Side-chain replacements in a minibinder directed at a bacterial calcineurin-like phosphoesterase

The target is a bacterial calcineurin-like phosphoesterase domain-containing protein, and the sequence used here may represent one domain of it. The site consists mainly of a loop whose backbone is available for hydrogen bonding and a neighboring helix, with hydrophobic side chains on both and charged residues around them.

Target sequence: MIFFTADTHFGHANIIRMCGRPYSDIEEMNEAFITLWNSRVSGGDTVYIVGDMFFRCTDPESILQRLKGKKRLLLGNHDGSWTGKVDLSRYFSSVDTLLEISDGKHGLTLCHYPLLTWKHAKRSYMIHGHIHNDTSADYWPLLCRRERVLNAGVDINGYQPVTFDELLANNQQWKKENGGEWE

Starting design, a minibinder of 73 residues: RDADVFLLLADFFGALVRFNGGGRIMVIFFTPDGNPLIFAADADDEEDLEEMEEEVREVMEYFARRRRRRRRR

Co-folded model of the target and the binder:
């Protein structure tokens, strides 16, 4: 089975307040995320992590060792420091800045940053992270009306890895609840 | 069209980024608030290039209209 996630920000205390995450501290958040991840993902599954996996985490390997599944990493803007401290080949089957895949039903383009066009955009999907649950940016009206641009961030996907069908449903609901009008 | 999309976008204040090894073209447009908007296309696919050109124009028109509406307030 194939799962998607993004923006876990393991180790990032300020993200809890910034994104309104329902946790008291880093330890509670990290443990909840690991529990949720392992409740969904089995060792034979693949997880695409669409960036910003850790921030200011003192021991990323202690978390990586606990997460089930084959992992493929898309690099985000906060991943530069921790990736230099870890032998990535131990934990990830690939590390990319942009990746084009098929899940057997869908063509998918994965990039940490949202793309407004991509390969075969009229018949494929774009999966991103980066923006968390922020709907206040000046580009939000442009982004939210693009039905094939899907946010994999934990902040709008129940703090867990999700399948493509769940990703699509969660994004449809989030954009419906937070869609700006052109007015 | 013989001109690359990034040549047609020379009037933008954004930076162009091309990924090596695959014929991918990328365009970056910076919004008035400084947020990057990114467009990608397969350089060997005319439909992708046409879609990129159309979407970049739509984004430019959106911010032009937004600026006019703000001046009327």
């Amino acid at each position: 089975m194939i799962f998607f996630t993004a923006d876990t920000h393991f180790g990032h205390a300020n993200i809890i307040r910034m994104c309104g995450r329902p946790y008291s501290d880093i330890e509670e958040m990290n443990e909840a995320f690991i529990t949720l991840w392992n409740s969904r993902v089995s060792g034979g599954d693949t997880v695409y992590i669409v960036g910003d996996m850790f921030f200011r985490c003192t021991d990323p390997e202690s978390i990586l060792q606990r997460l089930k599944g084959k992992k493929r990493l898309l690099l985000g803007n906060h991943d530069g420091s921790w990736t230099g401290k870890v032998d990535l080949s131990r934990y990830f089957s690939s590390v990319d800045t942009l990746l084009e895949i098929s899940d057997g039903k869908h063509g998918l383009t994965l990039c940490h940053y949202p793309l407004l066009t991509w390969k075969h955009a009229k018949r494929s999907y774009m999966i991103h992270g980066h923006i968390h649950n922020d709907t206040s940016a000046d580009y939000w009206p442009l982004l939210c009306r693009r039905e094939r641009v899907l946010n994999a961030g934990v902040d709008i996907n129940g703090y867990q890895p999700v399948t493509f069908d769940e990703l699509l449903a969660n994004n449809q609901q989030w954009k419906k609840e937070n869609g700006g009008e052109w007015e | 069209r013989d001109a690359d999309v990034f040549l047609l976008l020379a009037d933008f204040f954004g930076a162009l980024v091309r990924f090596n090894g695959g014929g991918r073209i990328m365009v970056i447009f910076f919004t008035p608030d400084g947020n990057p908007l990114i467009f990608a296309a397969d350089a060997d696919d005319e439909e992708d290039l046409e879609e990129m050109e159309e979407e970049v124009r739509e984004v430019m028109e959106y911010f032009a209209r937004r600026r006019r509406r703000r001046r009327r307030r």

In the starting complex, strand 3 of the binder pairs with the target loop, the backbones of binder I38 and A40 forming hydrogen bonds with target L116, T117 and W118. Helix 1 of the binder runs from target K119, K122 and R123 to the patch around target Y139, P141 and L142. All structures and outcomes described here are computed, and none is measured. Each round makes a replacement in the running best, which is initially the starting design.

Round 1 tests R65Y in helix 1, where the arginine only grazes target W182. Computationally, the binder carrying R65Y binds comparably to the running best. The tyrosine makes equally marginal contact with target E183, so the position is probably too peripheral for this exchange to matter. R65 stays.

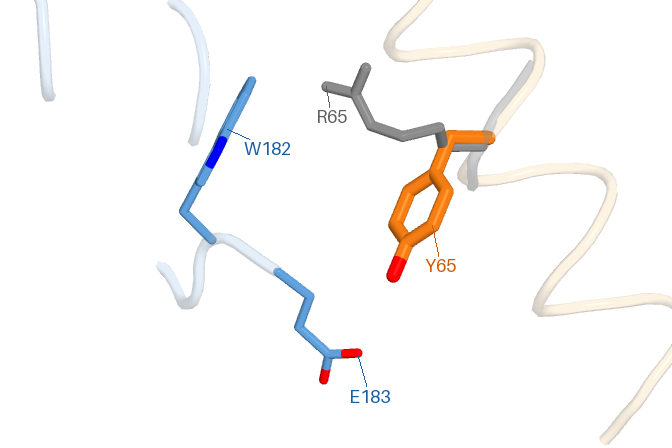
R65Y is shown beside target W182 and E183, with the old side chain in gray, the new one in orange and target residues in blue. Here and below, any dashes link polar atoms that lie close in one sampled model; the text follows the consensus of the predictions, so the two can differ.

Round 2 concerns Y62 of helix 1, whose ring rests against target P141, L142 and W182. The replacement is Y62L, and its predicted consequence is that binding worsens. Of these partners the leucine reaches only W182. Binder F63 and R66 also come to touch W182, while F63 loses target L142 and binder E47 loses its salt bridge to target R123. Poorer coverage of the hydrophobic L142 is a likely cause, and the tyrosine is retained.

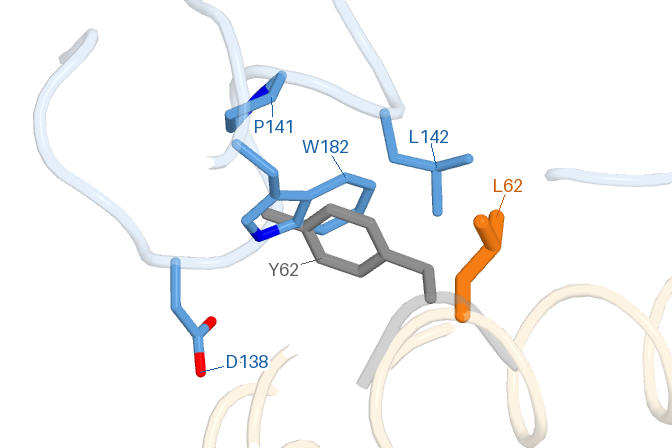
Y62L is shown with target D138, P141, L142 and W182.

Round 3 introduces L37F in strand 3, where the leucine sits against target L116 and Y139. The variant's modelled grip on the target is far looser than before. The phenylalanine keeps both partners and adds target L142, while binder Y62 loses target W182. These contacts do not account for so large a penalty, although the rigid ring may crowd a space that suits leucine. The replacement is discarded.

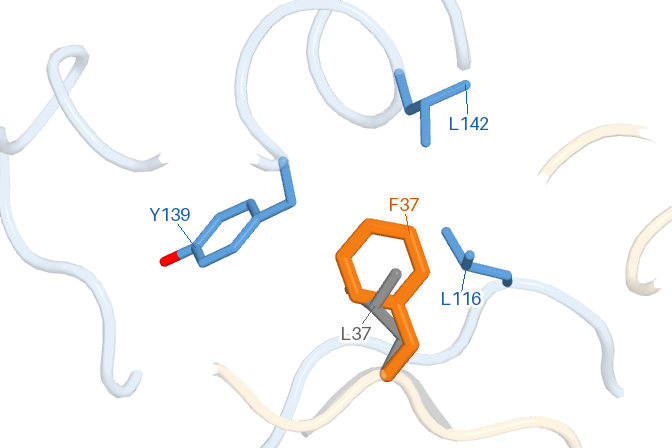
L37F is shown with target L116, Y139 and L142.

Round 4 makes D45A in a binder loop, where the aspartate hydrogen-bonds to target H120. Computationally, this variant binds about as well as the running best. The alanine has no persistent partner, binder E47 parts from target R123, and binder Y62 parts from target P141 and W182. The hydrogen bond appears dispensable, perhaps because water can satisfy the same groups. D45 stays.

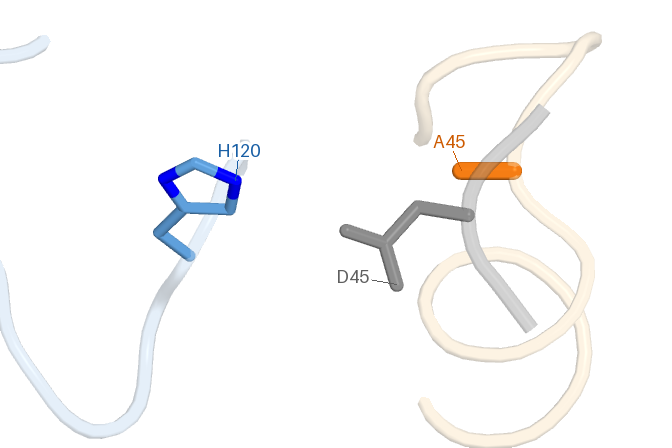
D45A is shown with target H120.

Round 5 turns to F39 of strand 3, which lies against target L116. For F39Y, the prediction is that binding worsens. The tyrosine still touches L116, so the contacts offer no explanation. One possibility is that the added hydroxyl is shielded from water without finding a hydrogen-bond partner. The phenylalanine is kept.

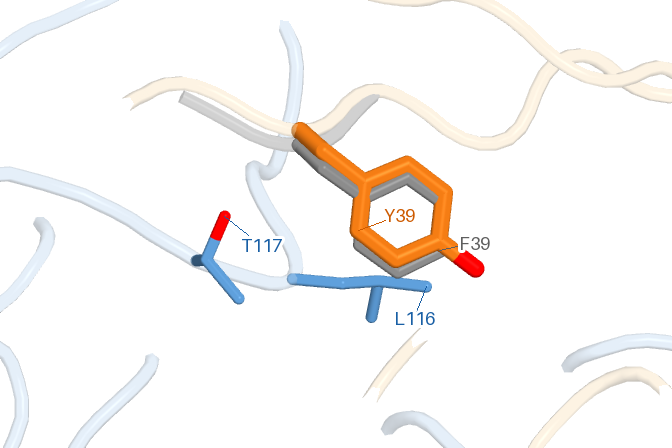
F39Y is shown with target L116 and T117.

Round 6 tests D42E in strand 3, lengthening an acidic side chain that just brushes target K119. The variant's predicted grip is looser than before. The glutamate lies along K119 and forms a salt bridge with it, but also approaches the negative charge of target E100. Binder M26, F39 and A40 gain contacts with target L98, T117 and L115, respectively, whereas binder R24 loses L98, E47 loses target R123 and D48 loses its hydrogen bond to the backbone of target H120. Repulsion and rearrangement may together outweigh the new salt bridge, and D42 is retained.

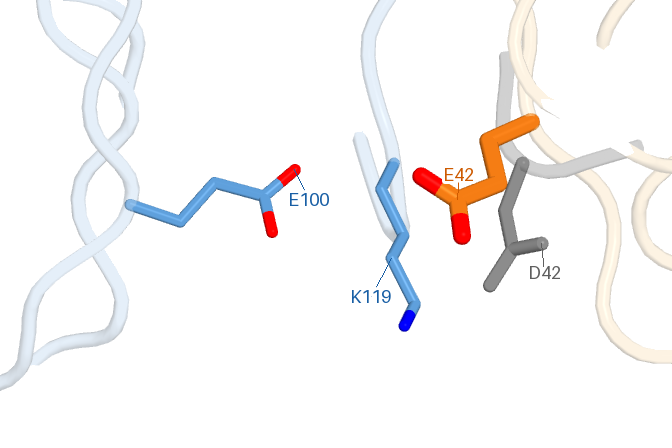
D42E is shown with target E100 and K119.

Round 7 makes I38A in strand 3, where the isoleucine side chain covers target Y113 and L115 and its backbone pairs with target L116. Computationally, the binder carrying I38A binds less favorably than the running best. The alanine keeps the pairing and extends it to target P114, but loses the side-chain packing. Binder I28 and P36 now touch Y113, and P36 also reaches target H130, apparently without making up the loss. Backbone pairing seems to need the support of a hydrophobic side chain here, and I38 remains.

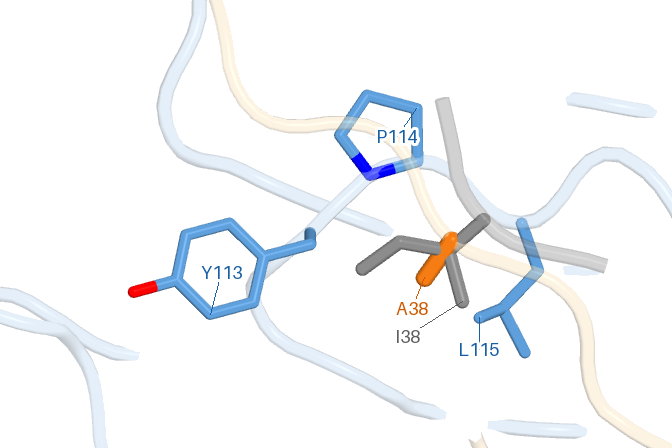
I38A is shown with target Y113, P114 and L115.

Round 8 shortens E47 of helix 1, which forms a salt bridge with target R123. The replacement is E47D, and predicted binding holds. The aspartate makes no lasting contact with the target, which suggests that the bridge contributes little and that its loss in earlier rounds is not the main source of their penalties. The running best is unchanged.

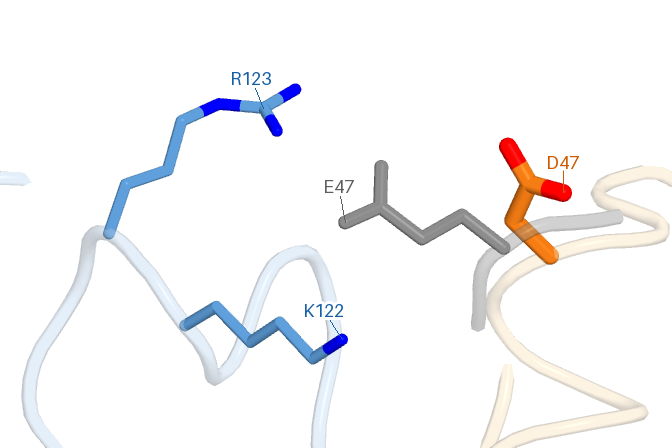
E47D is shown with target K122 and R123.

Round 9 introduces Y62K, again removing the helix 1 ring that meets target P141, L142 and W182. The variant's computed grip is much looser than before. The lysine touches L142 and W182 but brings a positive charge close to target R145. As with leucine, binder F63 and R66 pick up W182 and binder E47 loses its salt bridge. Neither side chain seems to substitute for the broad aromatic face, and repulsion plausibly makes lysine the more costly. Y62 stays.

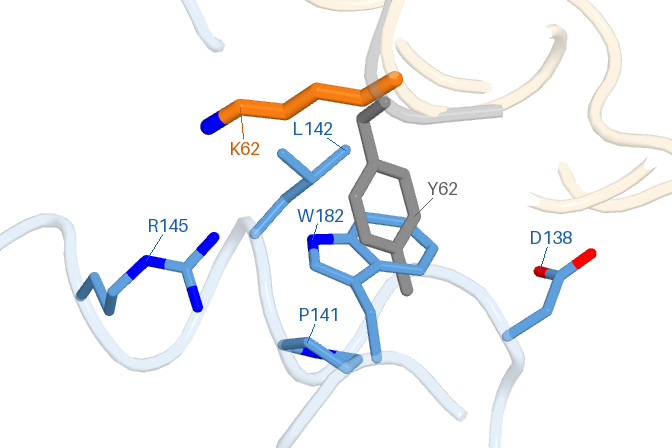
Y62K is shown with target D138, P141, L142, R145 and W182.

Round 10 tests P32R in the loop between binder strands 2 and 3, where the proline makes only glancing contact with target D138. Computationally, this variant binds far less favorably than the running best. It cannot be placed reliably on the target, so no contacts can be assigned to the arginine. Proline restricts backbone motion and may shape the turn that presents binder T31, D33 and N35 to D138. The proline is kept.

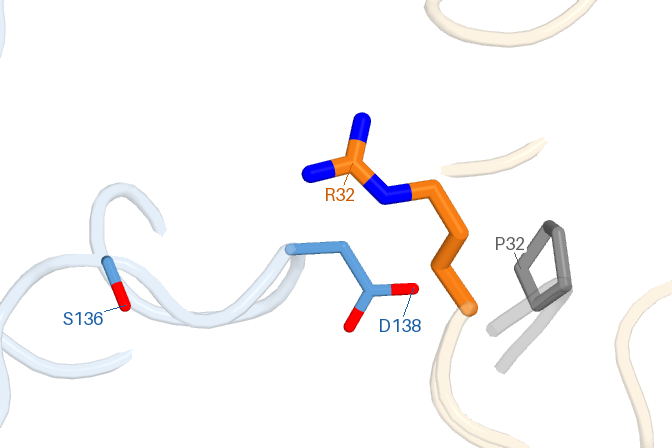
P32R is shown near target S136 and D138, with the variant superimposed on the earlier design's pose.

Round 11 examines M26 of strand 2, which has no consistent contact with the target. With M26E, binding is predicted to hold. The glutamate likewise finds no partner, and binder R24 loses its salt bridge to target E100. Neither the methionine nor that bridge appears essential, but the replacement offers no advantage and is not adopted.

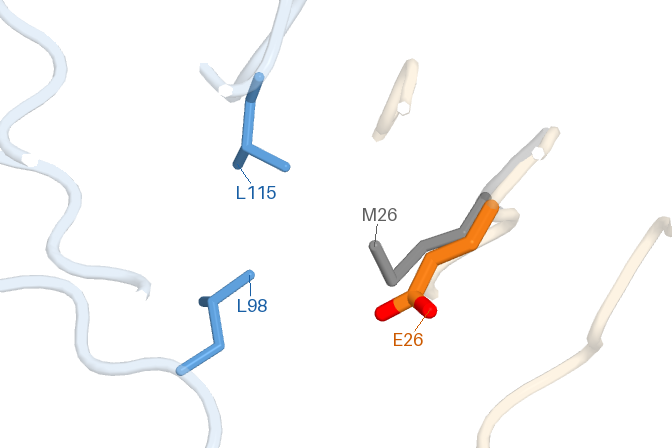
M26E is shown with target L98 and L115.

Round 12 makes F63H in helix 1, where the phenylalanine nestles against target D138, Y139 and L142. The variant's grip is expected to be looser than before. The histidine retains only a faint contact with L142. A smaller, more polar ring probably fills this largely hydrophobic patch less well, and F63 remains.

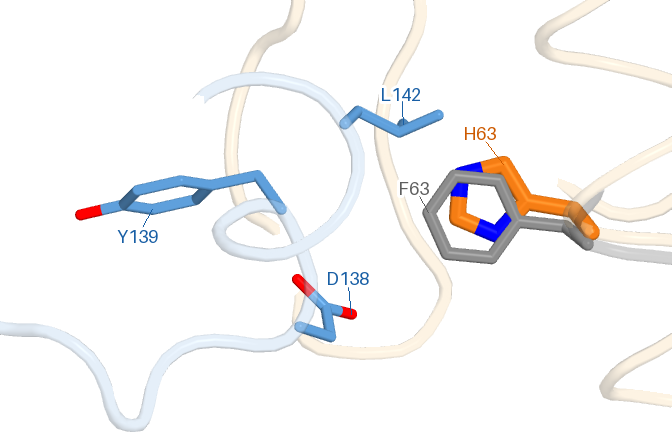
F63H is shown with target D138, Y139 and L142.

Round 13 introduces A40V in strand 3, where the alanine engages target T117 and W118 through backbone hydrogen bonds. Computationally, the binder carrying A40V binds more favorably than the running best. The valine preserves those bonds and adds side-chain contact with target L98 and L115, although binder R24 no longer touches L98. Its branched side chain suits a strand and probably buries hydrophobic surface that alanine cannot reach. A40V is carried forward in the new running best.

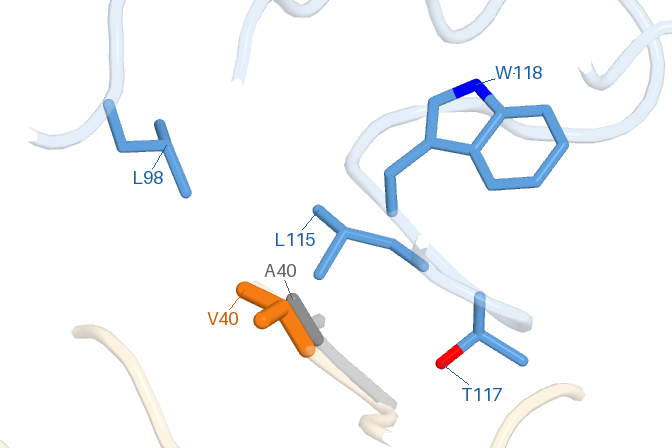
A40V is shown with target L98, L115, T117 and W118.

Round 14 alters the adjacent binder residue, F39, whose ring still rests on target L116. The replacement is F39V, and predicted binding worsens sharply. The valine touches target T117 instead of L116. Binder R24 regains target L98, and a hydrogen bond to the backbone of target D138 passes from binder R66 to Y62. Valine seems too short to cover L116, however well it suits a strand, and F39 is retained.

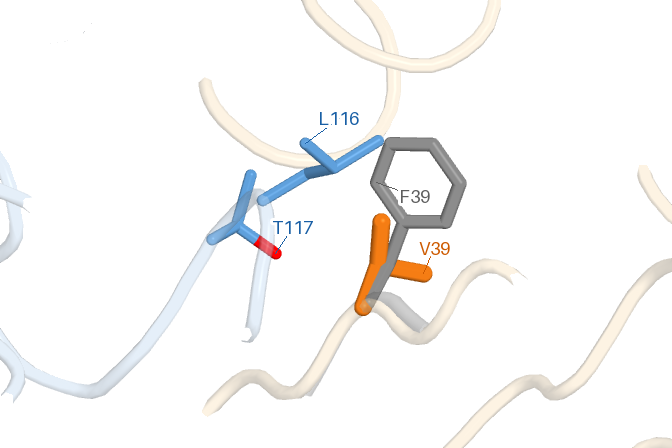
F39V is shown with target L116 and T117.

Round 15 tests E51F in helix 1, where the glutamate of the running best lies against target K122. The variant's modelled grip is tighter than before. The phenylalanine spans target T117, A121 and K122. Binder M52 gains contact with T117, D48 with target K119, and D45 hydrogen-bonds to target H120, while Y62 loses target P141 and R66 its hydrogen bond to target D138. The ring probably benefits from the methyl groups of threonine and alanine and the aliphatic stem of lysine, which together offer a nonpolar surface. E51F joins A40V in the running best.

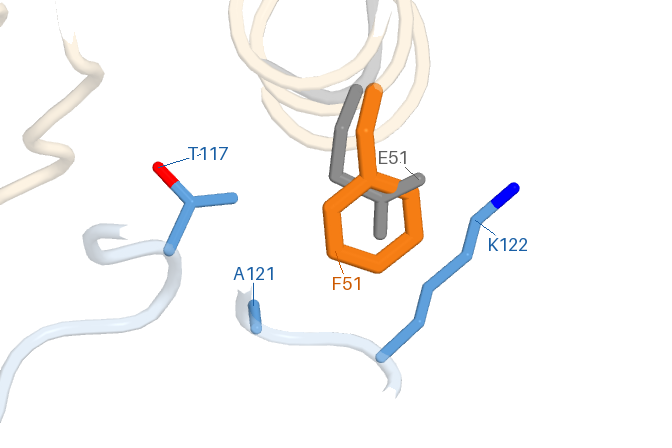
E51F is shown with target T117, A121 and K122.

Round 16 repeats F39V with both V40 and F51 present in the binder, again removing the ring that covers target L116. Computationally, the variant binds much less favorably than the running best. This time no dependable bound arrangement emerges, so the valine's contacts are unknown. The added packing in helix 1 apparently cannot compensate for the loss of F39, which stays.

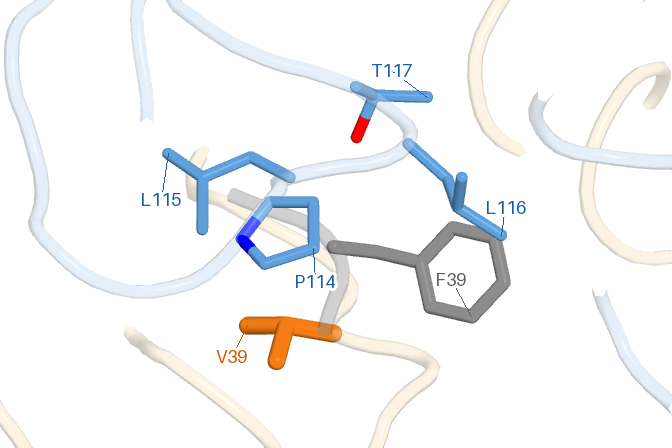
F39V is shown with target P114, L115, L116 and T117, with the variant superimposed on the earlier design's pose.

Round 17 revisits binder F51, which lies across target T117, A121 and K122. For F51Y, the prediction is that binding holds. The tyrosine keeps the same partners, binder Y62 regains target P141, and binder R66 touches target D138 and hydrogen-bonds to its backbone. The ring seems to be the useful feature, with the hydroxyl perhaps remaining exposed to water. F51 is retained.

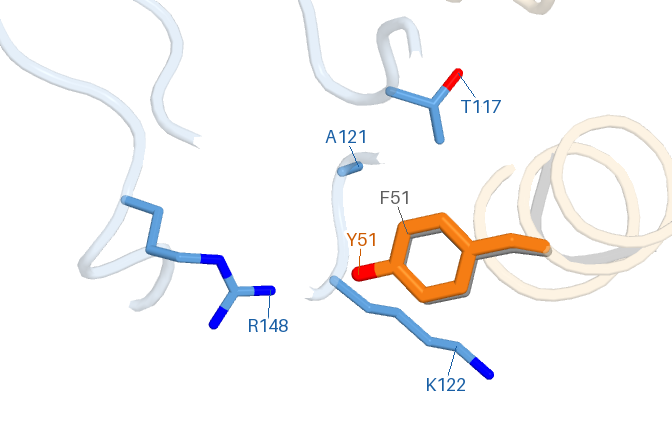
F51Y is shown with target T117, A121, K122 and R148.

The best design overall is A40V+E51F. It is predicted to bind better than the starting design, and its interface is modelled with confidence.

Final sequence: RDADVFLLLADFFGALVRFNGGGRIMVIFFTPDGNPLIFVADADDEEDLEFMEEEVREVMEYFARRRRRRRRR

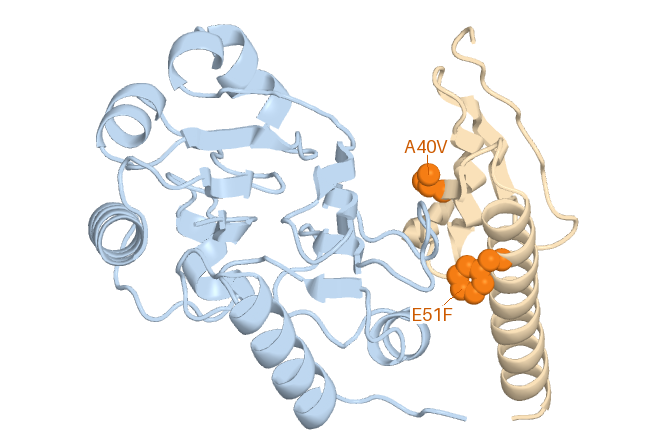
The whole final complex is shown with the target in pale blue, the binder in pale orange and the side chains of A40V+E51F as orange spheres.

Taken together, the predictions favor a binder that pairs a strand with the backbone of target L116 to W118 and surrounds that pairing with hydrophobic side chains of suitable size. On the binder strand, these are leucine at 37 against target L116 and Y139, isoleucine at 38 against Y113 and L115, phenylalanine at 39 against L116, and valine at 40 against L115. On the binder helix, they favor aromatic rings: phenylalanine or tyrosine at 51 over target T117, A121 and K122, tyrosine at 62 on L142, and phenylalanine at 63 against D138, Y139 and L142. Proline at binder position 32 is preferred to arginine despite making little contact, probably because it supports the turn.

The replacements tried at binder positions 26, 45, 47 and 65 leave predicted binding about the same, even where a hydrogen bond or salt bridge is lost. The predictions disfavor enlarging binder L37 to phenylalanine, shrinking I38 or F39, making the ring at 39 or 63 more polar, and removing the ring at 62. They also argue against extending an acid from binder position 42 toward target E100, or placing a positive charge at binder position 62 beside target R145.